# A nanobody against a Herbiconiux AcrR family regulator

The target is an AcrR family transcriptional regulator from Herbiconiux, possibly just one domain of the protein. The site is mostly helical and mixes hydrophobic side chains with charged ones.

Target sequence: MPIQPIARVQNDVGAELRGIALQMFAENGYAGTSLQQIADAAGYSKSSVLYHFGSKESLFDAALRPAVEQLSLFLDSIVEKLMADDRRDGFVTEFIDLLLEHRLAAHIIINQGQTLSDIVVIDEARGLIDRIGESFMVGLPTPAQRIRLGVALAGAAYVMVASRPSVAEIEDVDEVREALIDVVTELITPLTR

Starting nanobody: QVQLVESGGGLVQAGGSLRLSCAASGFDLSKYASRWYRQAPGKEREWVAAIMSIGGKTYYADSVKGRFTISRDNAKNTVYLQMNSLKPEDTAVYYCNVFRPISFVIYYEYWGQGTQVTVSA

The predicted pose of the binder on its target:
């Protein structure tokens, strides 16, 4: 039976399919997920899924694309703040909110990326991760500063995405969000002095 | 022989323009992020501009934003700094720097010898 939102006034099958696919790719892996399984979970035929996306790889790309684009924007923002000696907590909040909003995509990229290197969106995401090293070198002159920022951001990411992939809800998400912001801010405070 | 050689410095009147070049030899510049720094007499060396190896994104210090442009020509293995609307405060020795990180603490890095830019009032 297809999923029909009560308040839907436009037919956005594509958005529904992207959301369900993202959950299934995170839980079952790319190789462990078929277009038929996605269609069944969404309440559509496989032919309908193929009509909207053409392939599993295209649907996978569409599901990850928003996260990859927001990561790119975040990296641009962090370099400018580091180079301008910007000490505002804004980029910390932005990073934590990026992780929270895109947790499933981040889980896929971090935990499946090595085995999926031939997929375009994964290659792009890995290229952005390589940019993190360059970004730190552009903005932070000492190894100690780079390590401190690296530990802060990688630690936050690990907490959010290293466990089993799940659609399971984050317990008390507002408390978790505030704690992550506080810890990351504390770790990067010496960069501003 | 790994080498970075800056050129294009000189004396210019305020409001004028100069283009600095940084020619790399002995390695493939396209694999490296590139930066320009400057050091005025009696001051600490300061960052001016950067261009990333991946994607070619550019960044500028606030003091030069809108006036200076960094660019790279991979075919010529050369990085440029176009400096417009020059001010006496831009007077400094300008250094080319390139780097490629392996980790947060291990990286390849090269510096040029510097080229003098003098902006007269």

Residues are numbered sequentially along each chain, not by an antibody scheme. All structures and binding outcomes here are computational estimates, and none has been measured. Each design mutates the running best, initially the starting nanobody, and is compared with it.

## CDR2 and CDR3 along the central helix

Problem: Binder S53 in CDR2 hydrogen-bonds to target E134 through both backbone and side chain, while P101 in CDR3 rests on target G133, E134 and M137. What does S53N+P101L do?

Solution: It gives a predicted loss, and the start remains the running best. The nanobody cannot be placed reliably, so no contacts explain the result, and either mutation could be responsible.

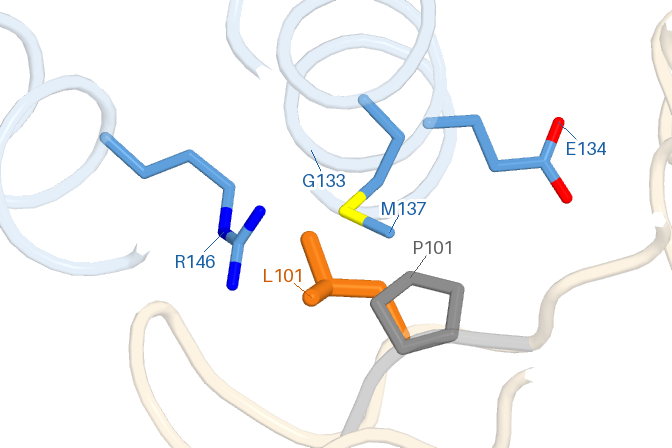
P101L near target G133, E134, M137 and R146, with the old side chain gray, the new one orange and target residues blue. Here and below, any dashes link polar atoms that lie close in one sampled model; the description keeps to bonds found in a majority of the models.

Problem: Binder I54 in CDR2 touches target D130 and R131, and F99 in CDR3 lies against target E134, M137 and V138. How does I54F+F99Y fare?

Solution: A large predicted gain makes this the running best. The pose shifts, F54 meets target L75, R131 and E134, and Y99 hydrogen-bonds to the E134 backbone. Binder F104 also reaches target L153. A broader ring and an added hydroxyl may both help, but their effects cannot be separated here.

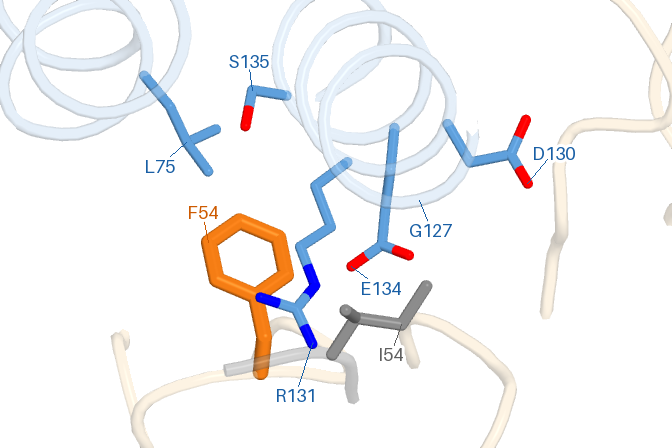
I54F among target L75, D130, R131 and E134.

Problem: Binder Y59 in CDR2 now touches target V79 and V138, and Y99 contacts target E134 and M137. What follows from Y59H+Y99W?

Solution: Predicted binding holds level, so neither mutation is kept. H59 retains the same partners, while W99 preserves the bond to the E134 backbone and adds V138. These rings seem able to do similar jobs.

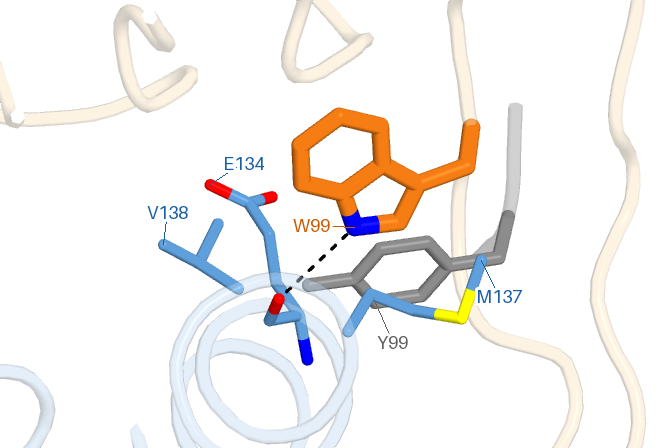
Y99W beside target E134, M137 and V138.

Problem: Binder S53 still hydrogen-bonds to target E134. What happens with S53Y alone?

Solution: The predicted loss is large, and no dependable pose emerges. Tyrosine keeps a hydroxyl but carries it much farther out, probably too far for this close approach to E134.

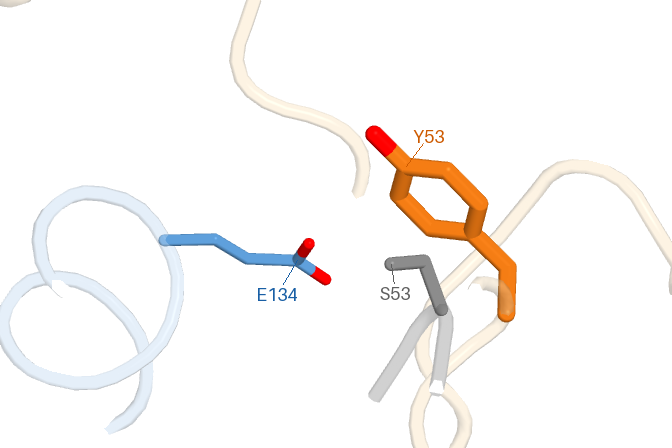
S53Y beside target E134.

## The CDR2 flank and CDR1

Problem: With binder S53 bonded to target E134, and Y59 against target V79 and V138, what comes of S53H+Y59M?

Solution: The pair brings a predicted loss. H53 still bonds to E134, but the bond from its backbone disappears, and M59 touches target L82 and V138. As the pose shifts, binder Y99 lets go of E134. A bulkier residue 53 may disturb the fit, though Y59M could contribute.

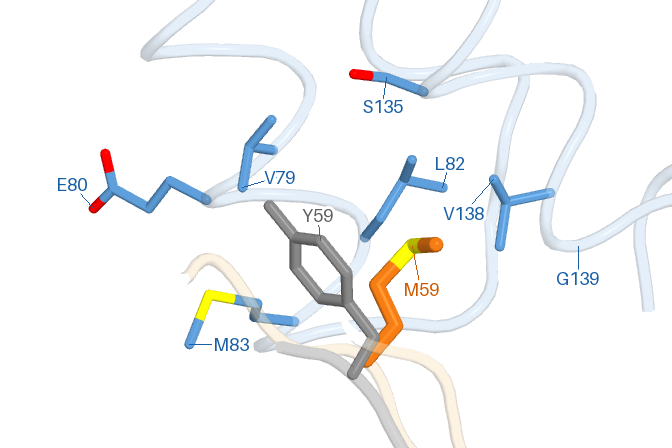
Y59M near target V79, L82, M83 and V138.

Problem: Binder A33 in CDR1 touches target E134, and Y59 touches target V79 and V138. Where does A33P+Y59L lead?

Solution: It leads to a predicted loss. P33 stays against E134 and L59 moves to target L82 and M83, while binder Y99 and P101 lie less closely against E134. Looser packing there is a plausible cause, attributable to neither mutation alone.

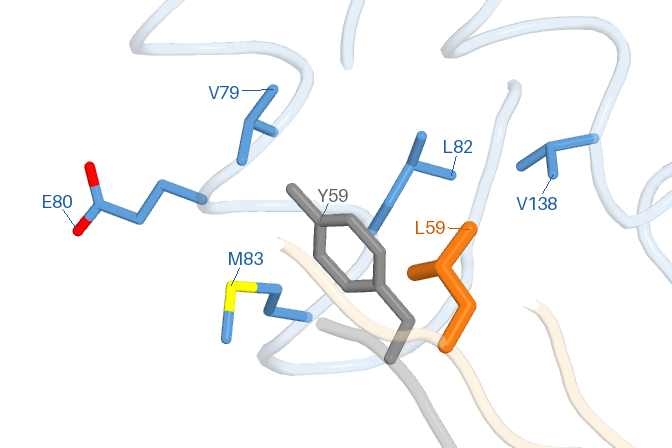
Y59L near target V79, L82, M83 and V138.

Problem: Y59F removes only the hydroxyl from the binder ring lying against target V79 and V138. What is the effect?

Solution: The prediction is essentially unchanged, and Y59 stays. F59 contacts target L82, M83 and V138. On this hydrophobic patch, the hydroxyl appears dispensable.

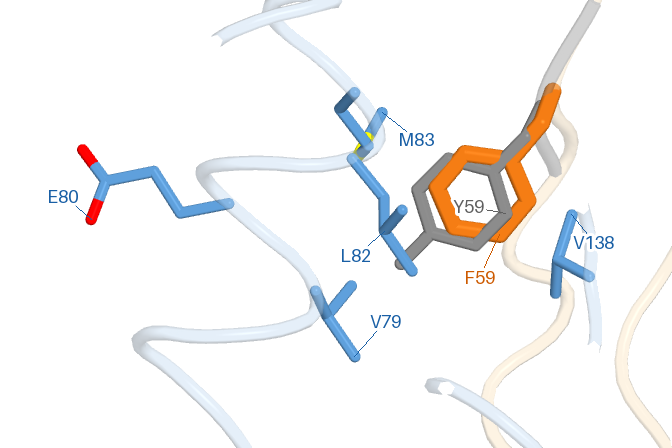
Y59F among target V79, L82, M83 and V138.

## The aromatic contacts and their neighbors

Problem: Binder Y107 in CDR3 hydrogen-bonds to the backbone of target G133 and leans on G133 and M137. How does Y107F compare?

Solution: It is a predicted tie and is not carried forward. F107 keeps the packing without the hydrogen bond, suggesting that this bond adds little.

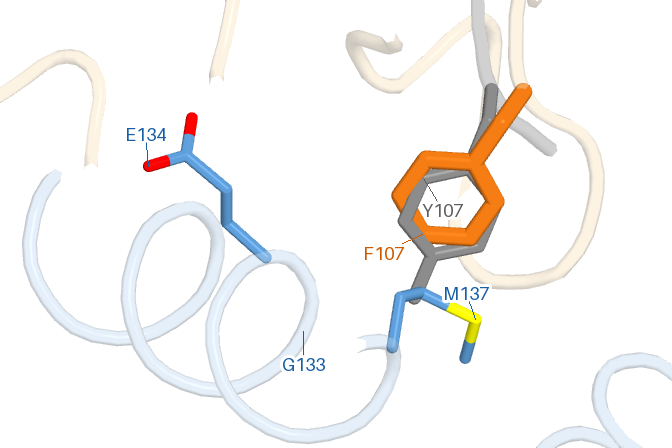
Y107F beside target G133, E134 and M137.

Problem: Binder F54 spans target L75, R131 and E134. What does F54T do?

Solution: A predicted loss follows. T54 only grazes R131, the pose shifts, and binder F104 leaves target L153. Threonine is probably too small to cover the leucine and the nonpolar stems of the charged residues, which supports a role for F54 in the earlier gain.

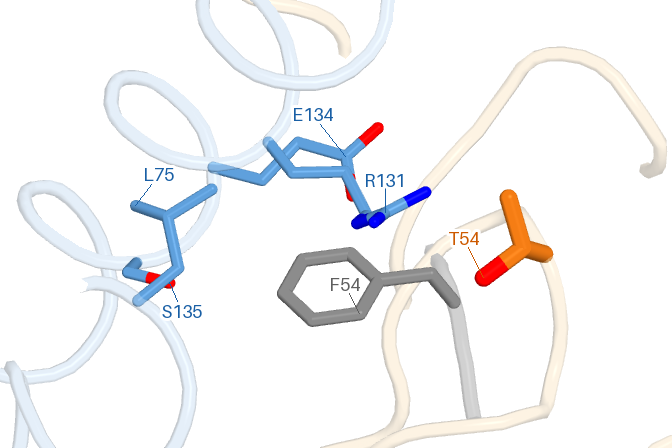
F54T near target L75, R131 and E134.

Problem: Binder Y99 bonds to the target E134 backbone and touches M137, while P101 contacts target D130 and E134. What results from Y99F+P101A?

Solution: The result is a predicted loss. In a shifted pose, F99 touches target M137 and R146, and A101 only M137. Both have left E134, which may explain the loss without showing which mutation drives it.

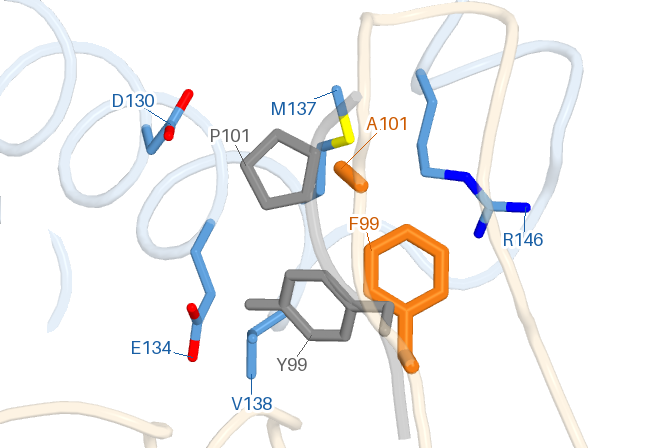
Y99F+P101A near target D130, E134, M137 and R146.

Problem: Binder S53 and Y99 both hydrogen-bond to target E134. How does S53A+Y99T fare?

Solution: It suffers a large predicted loss, with no trustworthy placement on the target. Removing the serine hydroxyl while shortening residue 99 may leave too little to hold E134, though the two effects are entangled.

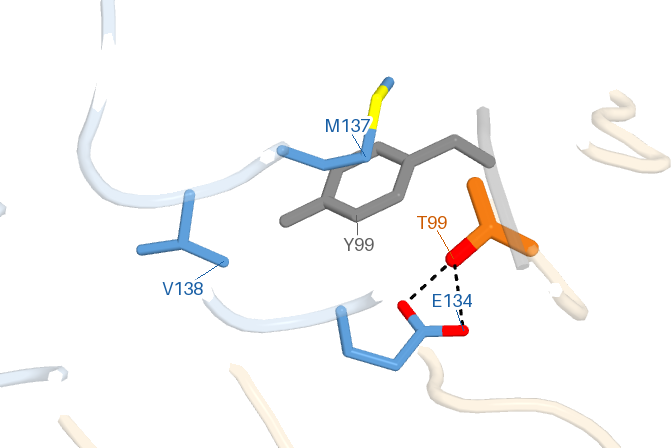
Y99T near target E134, M137 and V138.

Problem: Binder A33 sits against target E134. What happens with A33F?

Solution: This single mutation causes a large predicted loss and leaves the pose uncertain. A phenyl ring likely cannot fit where a methyl group already meets the target.

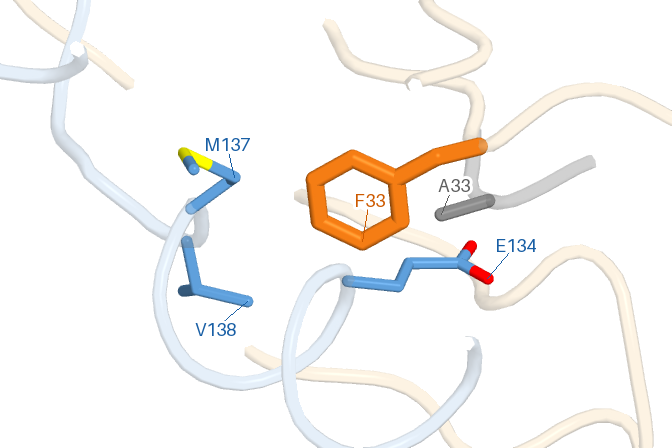
A33F near target E134, M137 and V138.

## The CDR3 loop and the CDR2 tip

Problem: Binder Y99 contacts target M137 and bonds to the E134 backbone. What does Y99L do by itself?

Solution: Neither gain nor loss is predicted, and Y99 remains. L99 merely brushes target M137 and R146, while binder R35 and F54 pick up target V138 and V79, respectively. These contacts may compensate, so neither the ring nor its hydrogen bond seems indispensable.

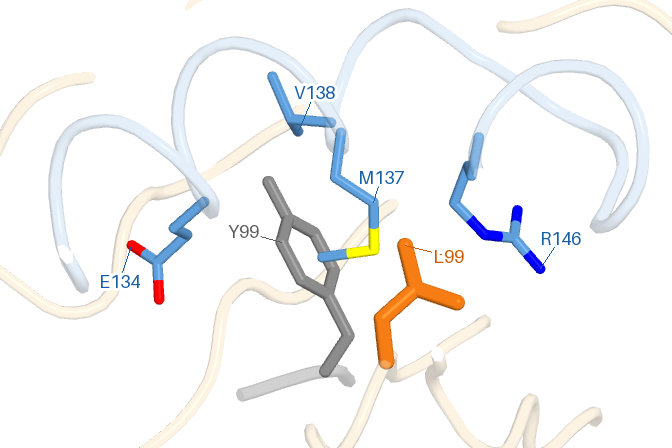
Y99L near target E134, M137, V138 and R146.

Problem: Binder P101 touches target D130 and E134, and Y107 touches target G133 and M137. What comes of P101I+Y107K?

Solution: Predicted binding stays about the same, so the pair is dropped. I101 covers G133, E134 and M137, while K107 finds no lasting partner. The isoleucine may take over the surface that the tyrosine vacates.

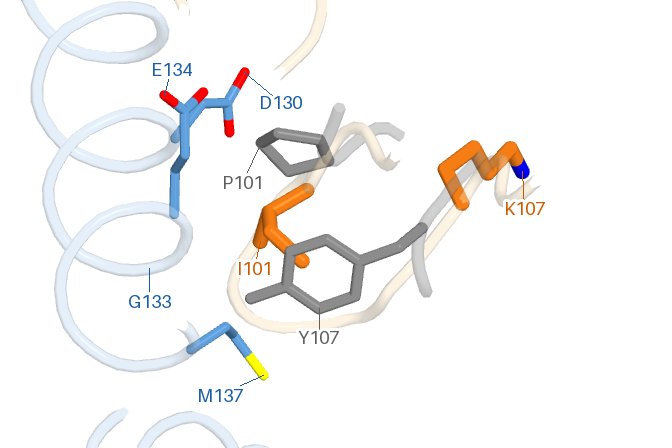
P101I+Y107K near target D130, G133, E134 and M137.

Problem: Binder S103 in CDR3 has no stable contact with the target. What is the effect of S103G?

Solution: It yields a predicted gain and becomes the running best. The G103 backbone hydrogen-bonds to target D130, and neighboring binder F104 trades target F136 for F95. Glycine allows backbone angles that serine disfavors, which probably lets the loop settle against the helix.

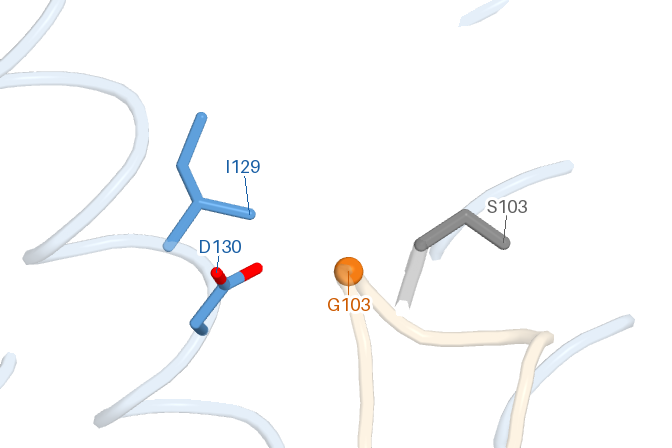
S103G beside target I129 and D130.

Problem: Binder Y59 now touches target M83 and V138, and Y99 bonds to the backbone of target E134 and V138. How does Y59F+Y99R compare?

Solution: A large loss is predicted. F59 contacts target V79 and M83. R99 bonds to the target M137 backbone but brings its positive charge near target R146; the pose shifts, and binder G103 loses its bond to D130. Since Y59F alone was neutral in the earlier running best, charge repulsion is the likelier cause.

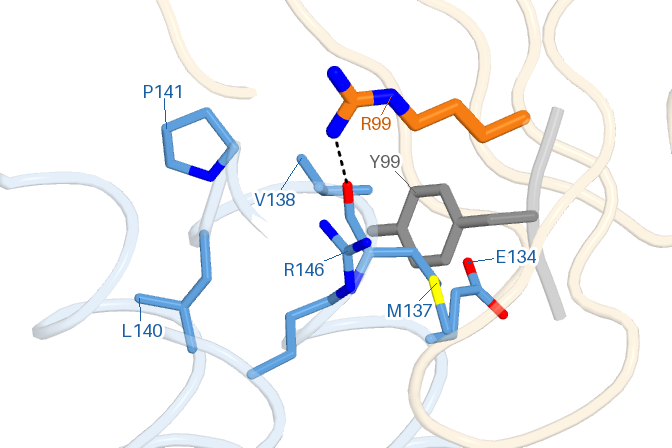
Y99R near target E134, M137, V138 and R146.

Problem: Binder G55 in CDR2 makes no persistent target contact, and P101 rests on target G133, E134 and M137. What does G55K+P101A do?

Solution: The pair delivers a predicted gain and is kept. A101 retains E134 and M137, and K55 lightly touches target D76. Attraction between lysine and aspartate may help, but such sparse contacts do not explain the gain, and neither mutation is isolated.

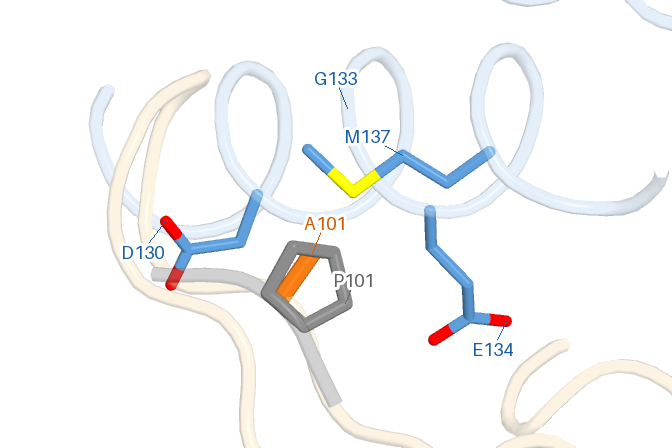
P101A near target D130, G133, E134 and M137.

## The whole interface

The best design overall carries I54F+G55K+F99Y+P101A+S103G. It shows a large predicted gain over the start, and its interface is modelled with confidence.

Final nanobody: QVQLVESGGGLVQAGGSLRLSCAASGFDLSKYASRWYRQAPGKEREWVAAIMSFKGKTYYADSVKGRFTISRDNAKNTVYLQMNSLKPEDTAVYYCNVYRAIGFVIYYEYWGQGTQVTVSA

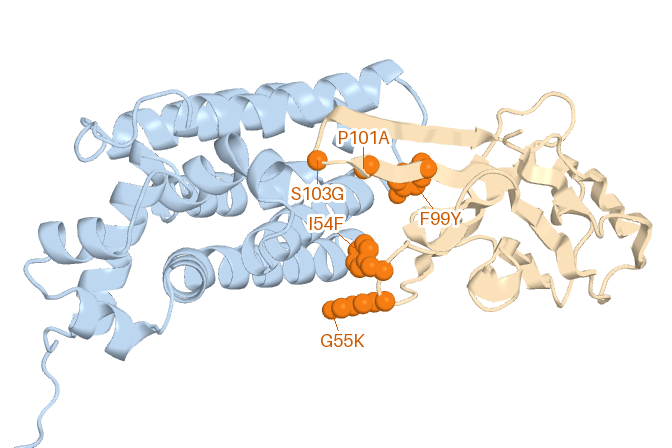
The final complex, with the target pale blue, the binder pale orange and side chains that differ from the start as orange spheres.

The predictions favor a close fit around target E134, M137 and V138. Binder A33 and S53 meet E134, and small side chains suit both, with serine also supplying hydrogen bonds. Binder M52 and R35 support this core through packing and a bond to the target backbone. At binder position 99, tyrosine is in the best design, but leucine, or tryptophan alongside Y59H, performs comparably.

On either side, the favored designs place phenylalanines on hydrophobic surface: binder F54 by target L75 and V79, and binder F104 by target F95, I129, I132 and L153. Glycine at binder position 103 is preferred, apparently letting the backbone reach target D130. K55 and A101 are supported only as a pair, and the hydroxyls of binder Y59 and Y107 appear optional.

The predictions argue against bulk at binder positions 33 and 53, against shrinking F54 to threonine and, less directly, against a positive charge at position 99, close to target R146.